Client: The site I want to cover on glucose-inhibited division protein B from Mycoplasmopsis felis mixes strand backbone, oily side chains and charges. How does a minibinder satisfy the hydrogen-bonding groups while burying the grease?

Target: MNKNQKVVYELCLKNNWNYEKLEKYVELIEEKNKVMNLTGFSGDKLWGDRILESLNFMKTIINDQNHIKFLDIGSGVGFPSLPYFIANPNFELDIFEPLQKRVNFLNLVKETLNLKILISIKKEWKKKKTKIFMI

Starting binder: MIINIKGKEYDINDKEDLEKLKEIFKKQGKYNKLKVLDEDGKILGVIVFPYETFYKNPQALSLVKLKN

Predicted structure:
Amino acid sequence: MNKNQKVVYELCLKNNWNYEKLEKYVELIEEKNKVMNLTGFSGDKLWGDRILESLNFMKTIINDQNHIKFLDIGSGVGFPSLPYFIANPNFELDIFEPLQKRVNFLNLVKETLNLKILISIKKEWKKKKTKIFMI
Amino acid sequence: MIINIKGKEYDINDKEDLEKLKEIFKKQGKYNKLKVLDEDGKILGVIVFPYETFYKNPQALSLVKLKN
């Protein structure tokens, strides 16, 4: 087991997160990347620079927030939101991705792992006026 | 789209503001986060996105149709 993969495994054990589904997700990325050029990362760099980094990013937001909906925009193969959702699907997640190739991959992940998420090319919010703040 | 950062408003359609946003979001890291409030201050959701997506196509955020 590579260095960053072991860190992710132990993080999953500590938090009772689904490491097995994360491992399958990484397998899908690496398998499809051979023919679709989805990402420039593979092996332990994928585990560290994408998986672990995404988990750490999402963990700080979800643990400190009221129960709210997340919208991931332009995630490509699912970063930053999907690793955390796969490991611990205790929030609502919609993914907006404008590229059909990326949507096709995300739907493969959704179906293979039986994820309850909405994936779309286009997203509309409700009619109410909104204000947007950096956290 | 108007983004509020530390009490200042930045317009993604303004070229000078866009360059400032690129620097601010770069400093936040590989991934960025925005909270979306309604006019009453209620949290509607959180937008997350890779910095690279924003840098290459800032208008990807505008495809989320938000009413002002």
């Amino acid at each position: 087991m590579n260095k960053n993969q072991k860190v992710v495994y132990e993080l999953c054990l500590k938090n009772n997160w689904n490491y097995e589904k994360l491992e399958k997700y990484v397998e899908l990325i690496e398998e499809k990347n051979k023919v679709m050029n989805l990402t420039g990362f593979s092996g332990d760099k994928l585990w560290g620079d994408r998986i672990l980094e995404s988990l750490n990013f999402m963990k700080t937001i979800i643990n400190d927030q009221n129960h709210i909906k997340f919208l991931d925009i332009g995630s490509g193969v699912g970063f930053p939101s999907l690793p955390y959702f796969i490991a611990n699907p205790n929030f609502e997640l919609d993914i907006f991705e404008p590229l059909q190739k990326r949507v096709n991959f995300l739907n493969l992940v959704k179906e293979t792992l039986n994820l309850k998420i909405l994936i779309s090319i286009k997203k509309e919010w409700k009619k109410k006026k909104t204000k947007i703040f950096m956290i | 789209m108007i983004i509020n950062i530390k009490g200042k408003e930045y317009d993604i359609n303004d070229k000078e503001d866009l360059e400032k946003l690129k620097e601010i979001f770069k400093k936040q890291g590989k991934y960025n986060k925005l909270k979306v409030l309604d006019e009453d201050g209620k949290i509607l959701g959180v937008i997350v996105f890779p910095y690279e997506t924003f840098y290459k196509n800032p208008q990807a955020l505008s495809l989320v149709k938000l009413k002002n």

Consultant: The starting design pairs its strands with the target's around Lys69 to Ile73 and Lys131 to Met134, and lays side chains over nearby hydrophobic residues. The structures, and every verdict on whether binding rises, falls or holds, are computed rather than measured.

Client: The first trial is F25L with K30R. Binder Phe25 touches target Met134, and Lys30 forms a salt bridge with target Glu53. Should I expect binding to stay intact, or change?

Consultant: Change for the better, the prediction says, so this becomes the baseline. Leu25 still meets Met134. Arg30 keeps the bridge and also lies against target Arg50 despite their like charges. Its flat guanidinium group may suit that spot, but neither substitution is isolated.

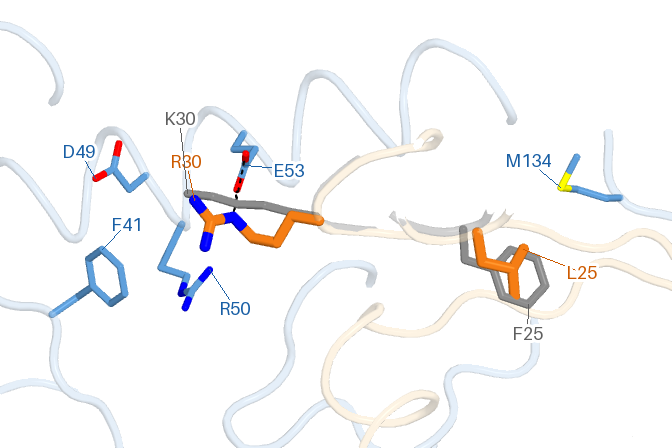
K30R and F25L near target Arg50, Glu53 and Met134, with old side chains gray, new ones orange and target residues blue. Dashes in these pictures mark polar contacts in a single prediction; some don't hold up in repeat predictions, and the text doesn't count them.

Client: Next come I2V, I5R, L34K and L44Y. Ile2 grazes target Ile132, Ile5 touches Met134, Leu34 covers Ile132 through Met134, and Leu44 skims Lys69 and Thr130. Should I worry that these wreck binding?

Consultant: Yes, predicted binding is far worse, and no reliable bound arrangement emerges. Arg5 and Lys34 probably put charges where the target offers grease.

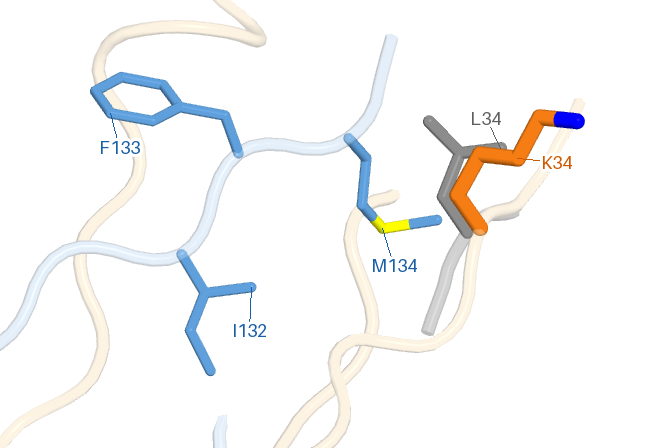
L34K beside target Ile132, Phe133 and Met134.

Client: Thr53 hydrogen-bonds to the backbone of target Gly74, and Leu61 touches target Ile73. Do T53W and L61Q make the binder stickier?

Consultant: No, less sticky in the model. Trp53 reaches Ile73 and Gly74 but lacks the hydrogen bond, while Gln61 hardly meets Ile73. Either loss could matter.

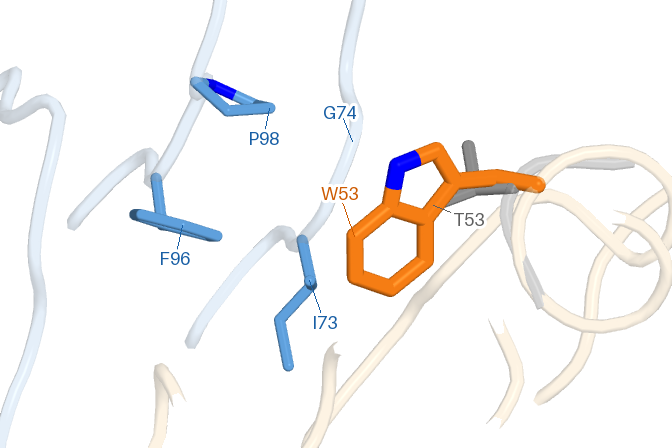
T53W among target Ile73, Gly74, Phe96 and Pro98.

Client: Take I3F, K35M, I47Y and S62N. Ile3 grazes target Ile132 and Met134, Lys35 lies over Phe133 and Ile135, Ile47 touches Ile73, and Ser62 has no steady partner. Does binding hold or shift?

Consultant: It is predicted to shift for the worse. Met35 keeps its partners, Phe3 meets target Ile132, and Tyr47 adds Leu71 and Ile132. However, binder Leu34 loses Phe133 and Val46 loses Ile61, so the new rings may displace their neighbors.

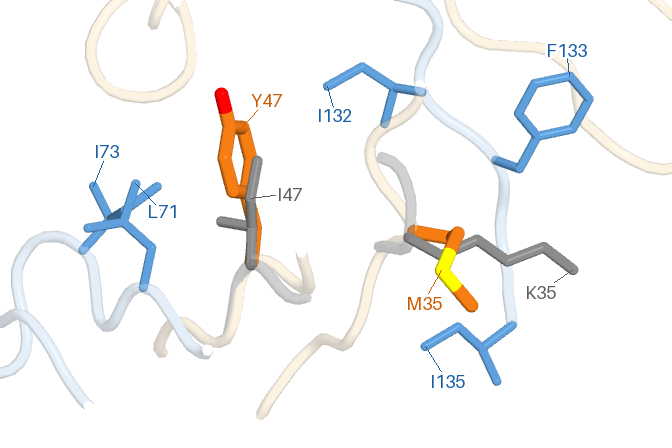
K35M and I47Y with target Leu71, Ile73, Ile132, Phe133 and Ile135.

Client: Could I5L, R30Y, Y31I and F49W ruin things? Ile5 touches target Met134, Arg30 bridges to Glu53, Tyr31 nestles against Glu53, Phe57, Phe79 and Pro80, and Phe49 meets Ile73.

Consultant: Yes, binding is expected to fall sharply, with no trustworthy complex. Removing both the salt bridge and the well-seated ring at 31 is a plausible cause.

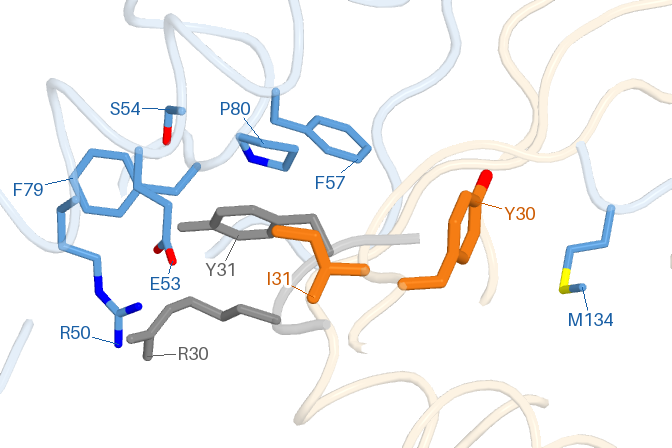
Y31I and R30Y, overlaid on the earlier design's pose, near target Arg50, Glu53, Phe57, Phe79 and Pro80.

Client: Do K35L and V64L add stickiness? Lys35 covers target Phe133 and Ile135, and Val64 touches Leu71 and Ile73.

Consultant: No, the model finds it about equally sticky, so the baseline stands. Leu35 keeps Ile135 and the backbone bond to Phe133, while Leu64 moves to target Trp125. Strand pairing apparently needs no lysine at 35.

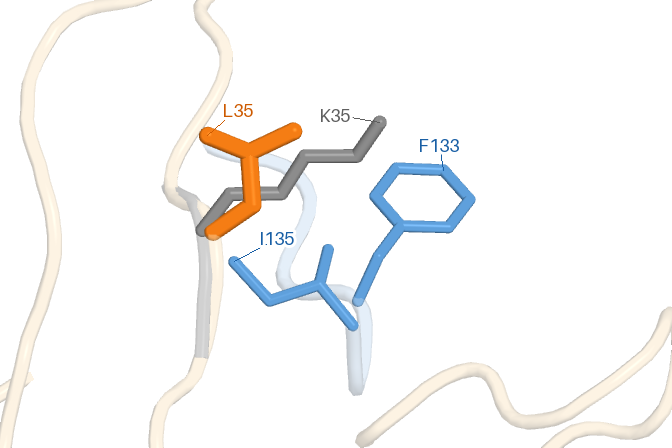
K35L beside target Phe133 and Ile135.

Client: Now I3M, Y31F, V46A and K67E. Ile3 grazes target Ile132, Tyr31 sits against Phe57 and Phe79, Val46 touches Ile61 and Phe70, and Lys67 has no steady contact. Is binding left intact?

Consultant: No, it is predicted to worsen. Met3 meets target Ile132, Phe31 keeps its pocket, and Glu67 brushes Lys126. Ala46 retains its backbone bonds but loses Ile61, so thinner packing may contribute.

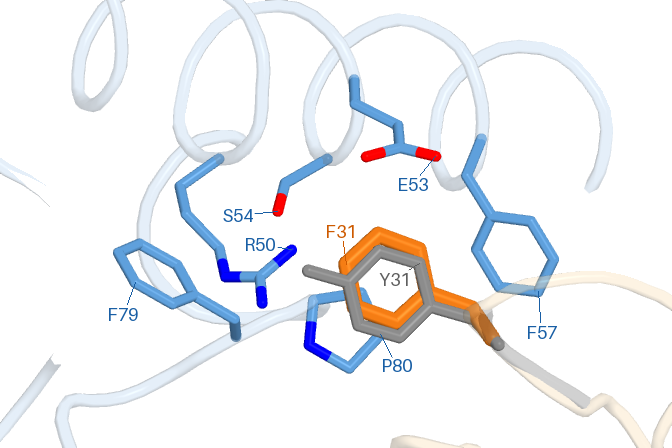
Y31F among target Arg50, Glu53, Ser54, Phe57, Phe79 and Pro80.

Client: Phe49 rests on target Ile73, which Ala60 only brushes. Are F49Y and A60T cause for concern?

Consultant: No, they seem to leave modelled binding alone, and neither is kept. Tyr49 preserves the ring contact, suggesting room for a hydroxyl, and Thr60 remains marginal.

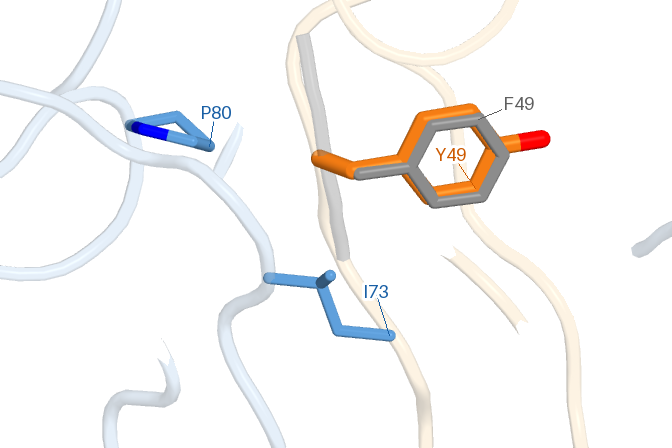
F49Y near target Ile73 and Pro80.

Client: Glu39 lies against target Lys129, and Leu44 skims Lys69 and Thr130. Is the binder stickier with E39I and L44F?

Consultant: No, far less sticky by prediction, with no dependable placement. Ile39 removes a charge complementary to Lys129. This is also another collapse with a ring at 44, which might disturb the binder's fold.

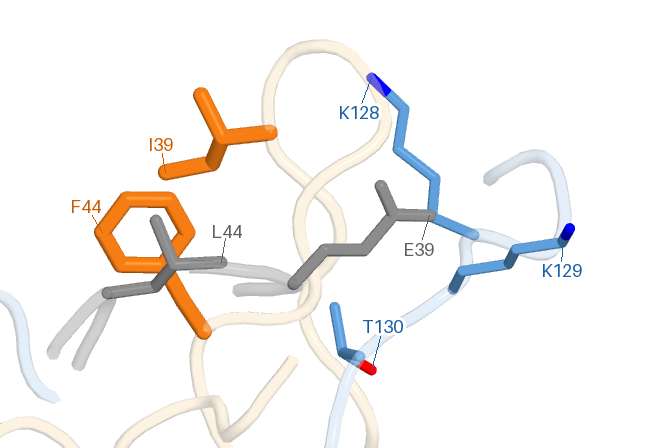
E39I and L44F, overlaid on the earlier design's pose, by target Lys128, Lys129 and Thr130.

Client: What should I expect from A60L and L66K? Ala60 brushes target Ile73, and Leu66 touches Leu71.

Consultant: A predicted change for the better, and both enter the baseline. Leu60 reaches target Phe96 and Pro98, while Lys66 has no steady partner here. The longer nonpolar side chain at 60 probably covers surface that alanine cannot, though Lys66 may contribute too.

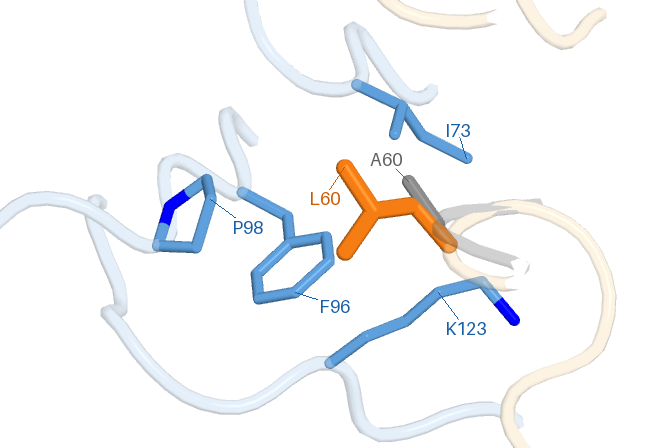
A60L with target Ile73, Phe96, Pro98 and Lys123.

Client: Might K35L, L37K, L63V and K67F damage binding? Lys35 and Leu37 pair with the target's strand and touch its Phe133, Leu63 grazes Phe96 and Lys123, and Lys67 sits near Lys126.

Consultant: No, they should enhance it, by prediction, and all join the baseline. Leu35 and Lys37 preserve the pairing. Val63 settles against target Ile73, Phe96 and Lys123, and Phe67 trades a like-charge neighbor for contact with Lys69 and Leu71. Closer packing and less repulsion could both help.

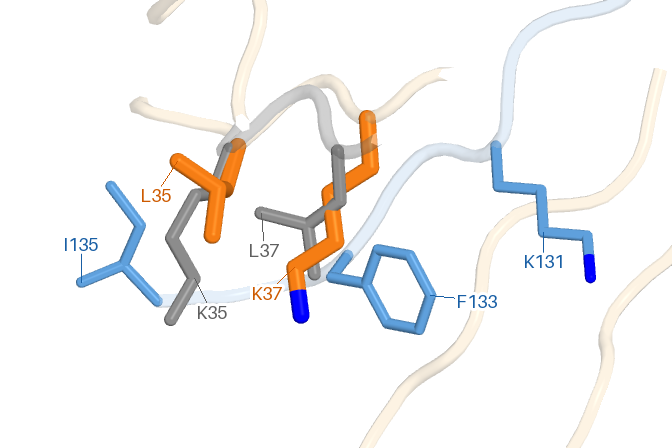
K35L and L37K along target Lys131, Phe133 and Ile135.

Client: Do M1F, I5V, L35I and S62D tighten the grip? Met1 touches target Ile132, Ile5 meets Met134, Leu35 meets Ile135, and Ser62 grazes Lys123 and Trp125.

Consultant: No, the computed grip weakens. Phe1, Val5 and Ile35 keep the same partners, and Asp62 lies against target Trp125. These contacts don't explain the decline.

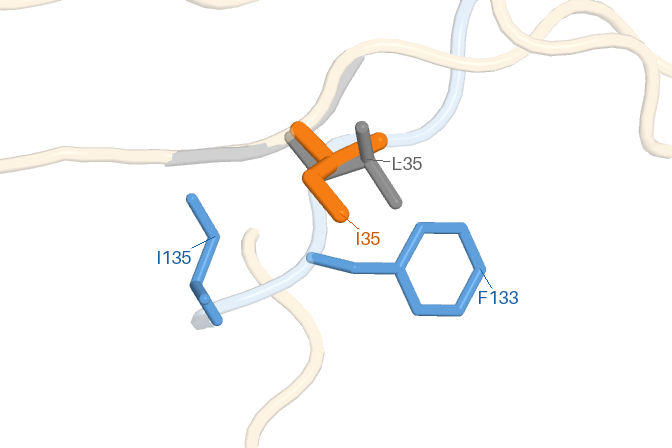
L35I beside target Phe133 and Ile135.

Client: Arg30 touches target Arg50 and bridges to Glu53, while Gly45 skims Ile68 and Lys69. Do R30K and G45M preserve binding or alter it?

Consultant: They are predicted to leave it intact, and the baseline stays. Lys30 keeps the bridge without touching Arg50, suggesting either positive residue serves. Met45 gains target Lys69 and Leu71, but binder Phe67 loses Lys69, perhaps a mere exchange.

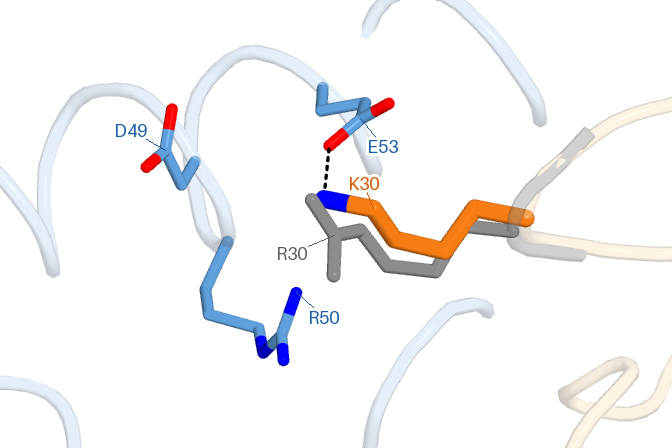
R30K near target Asp49, Arg50 and Glu53.

Client: I'm uneasy about Y31F with G45M, since Tyr31 sits against target Phe57, Phe79 and Pro80, and Gly45 borders Lys69. Should I be?

Consultant: No, predicted binding is about the same, and neither is adopted. Phe31 keeps the pocket and adds target Ser54, while Met45 again meets Lys69 and Leu71. The hydroxyl at 31 looks dispensable in this combination.

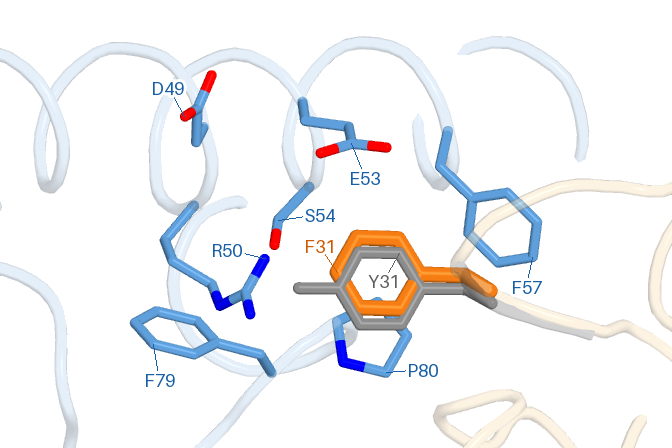
Y31F with target Glu53, Ser54, Phe57, Phe79 and Pro80.

Client: Thr53 bonds to the backbone of target Gly74, and Val64 now touches Ile132. Do T53S and V64L make it stickier?

Consultant: No, less sticky in the prediction. Ser53 loses the bond despite having a hydroxyl, so threonine's branching may help position it. Leu64 leaves Ile132 and only grazes target Ile73, which could also be costly.

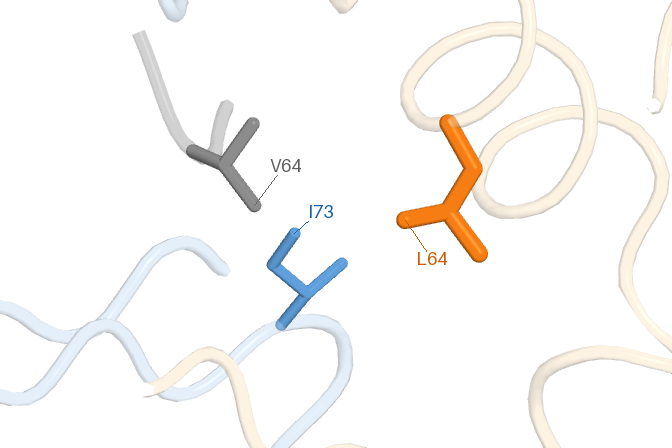
V64L near target Ile73, with the old binder overlaid on the new pose.

Client: Gly45 skims target Ile68 and Lys69, and Phe49 rests on Ile73. Does binding hold or change with G45E and F49Q?

Consultant: It changes greatly for the worse in the model, which finds no convincing complex. Methionine and tyrosine are tolerated at these respective positions, so strongly polar groups beside the target's oily strand are a likely problem.

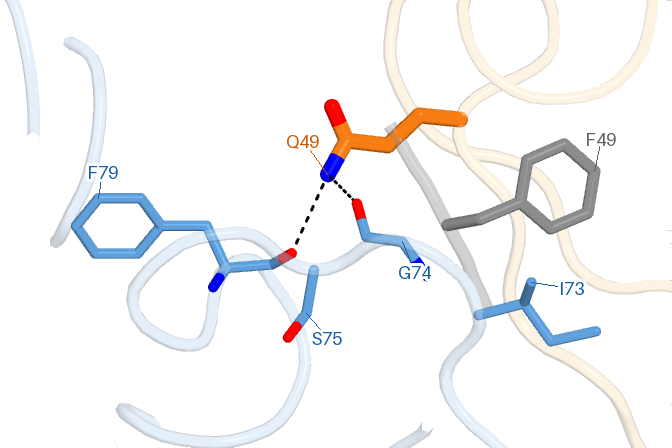
F49Q near target Ile73, Gly74, Ser75 and Phe79.

Client: Should I fear Y31F together with V64L? Tyr31 occupies the pocket at target Phe57, and Val64 touches Ile132.

Consultant: Yes, binding is predicted to worsen greatly. Phe31 keeps its partners, Leu64 moves to target Ile73, and binder Ile3 and Val46 lose contacts. Leucine may fit this baseline poorly, as in the T53S trial. Still, each substitution appears in a neutral trial, and the contacts don't explain so large a drop.

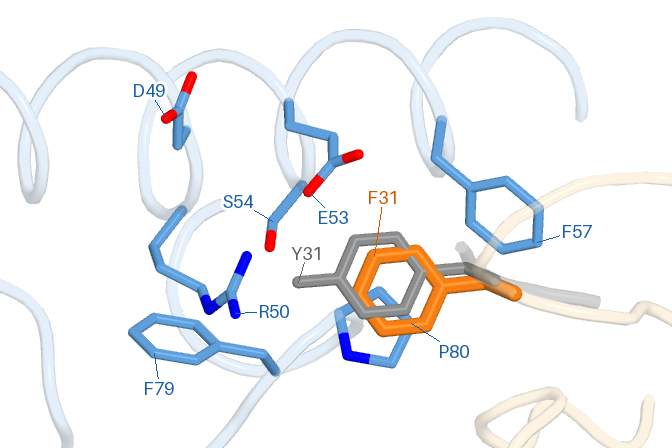
Y31F amid target Arg50, Glu53, Phe57, Phe79 and Pro80.

Client: Ile47 touches target Leu71 and Ile73, Pro50 meets Gly74 and Ser75, Lys66 now hydrogen-bonds to Ser120, and Phe67 covers Lys69 and Leu71. Do I47A, P50V, K66L and F67L improve the hold?

Consultant: No, the predicted hold is far weaker, with no credible docking. The set shrinks the side chains covering Leu71 and removes a hydrogen-bond donor and a rigid proline, any of which might matter.

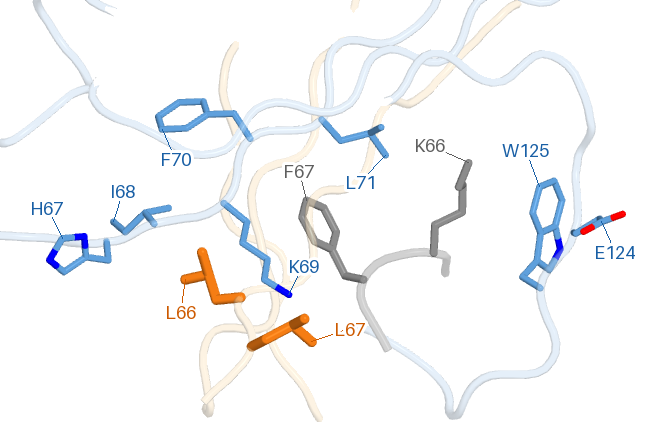
K66L and F67L, overlaid on the earlier design's pose, near target Lys69, Leu71, Glu124 and Trp125.

Client: Which design comes out best overall?

Consultant: The one carrying F25L, K30R, K35L, L37K, A60L, L63V, L66K and K67F. Its interface is confidently modelled, and its predicted binding is far better than the starting design's.

Final binder: MIINIKGKEYDINDKEDLEKLKEILKKQGRYNKLLVKDEDGKILGVIVFPYETFYKNPQLLSVVKKFN

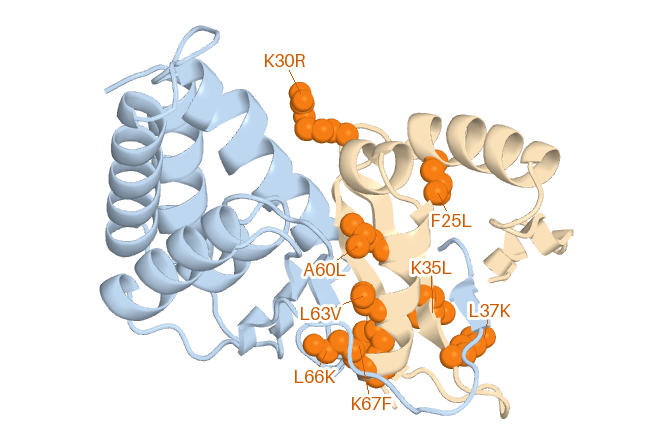
The whole final complex, with the target pale blue, the binder pale orange and side chains that differ from the start as orange spheres.

Client: So what does this target want?

Consultant: The predictions favor keeping both strand pairings: binder Asn4, Leu35 and Lys37 with target Lys131 to Met134, and binder Val46 and Val48 with target Lys69 to Ile73. Around them, they favor nonpolar binder residues at 5, 34 and 46 to 48, and rings at 31 and 49. Leu60, Val63, Val64 and Phe67 extend that cover toward target Pro98, Phe96, Ile132 and Leu71. The favored polar contacts are a positive residue at binder 30 for target Glu53, binder Thr53 for target Gly74, and possibly binder Glu39 beside target Lys129.

Because substitutions come in groups, the warnings are inferences. The predictions argue against charges at binder 5 and 34, strongly polar residues at 45 and 49, rings at 44, alanine at 46 or 47, and leucine at 64 in the final design.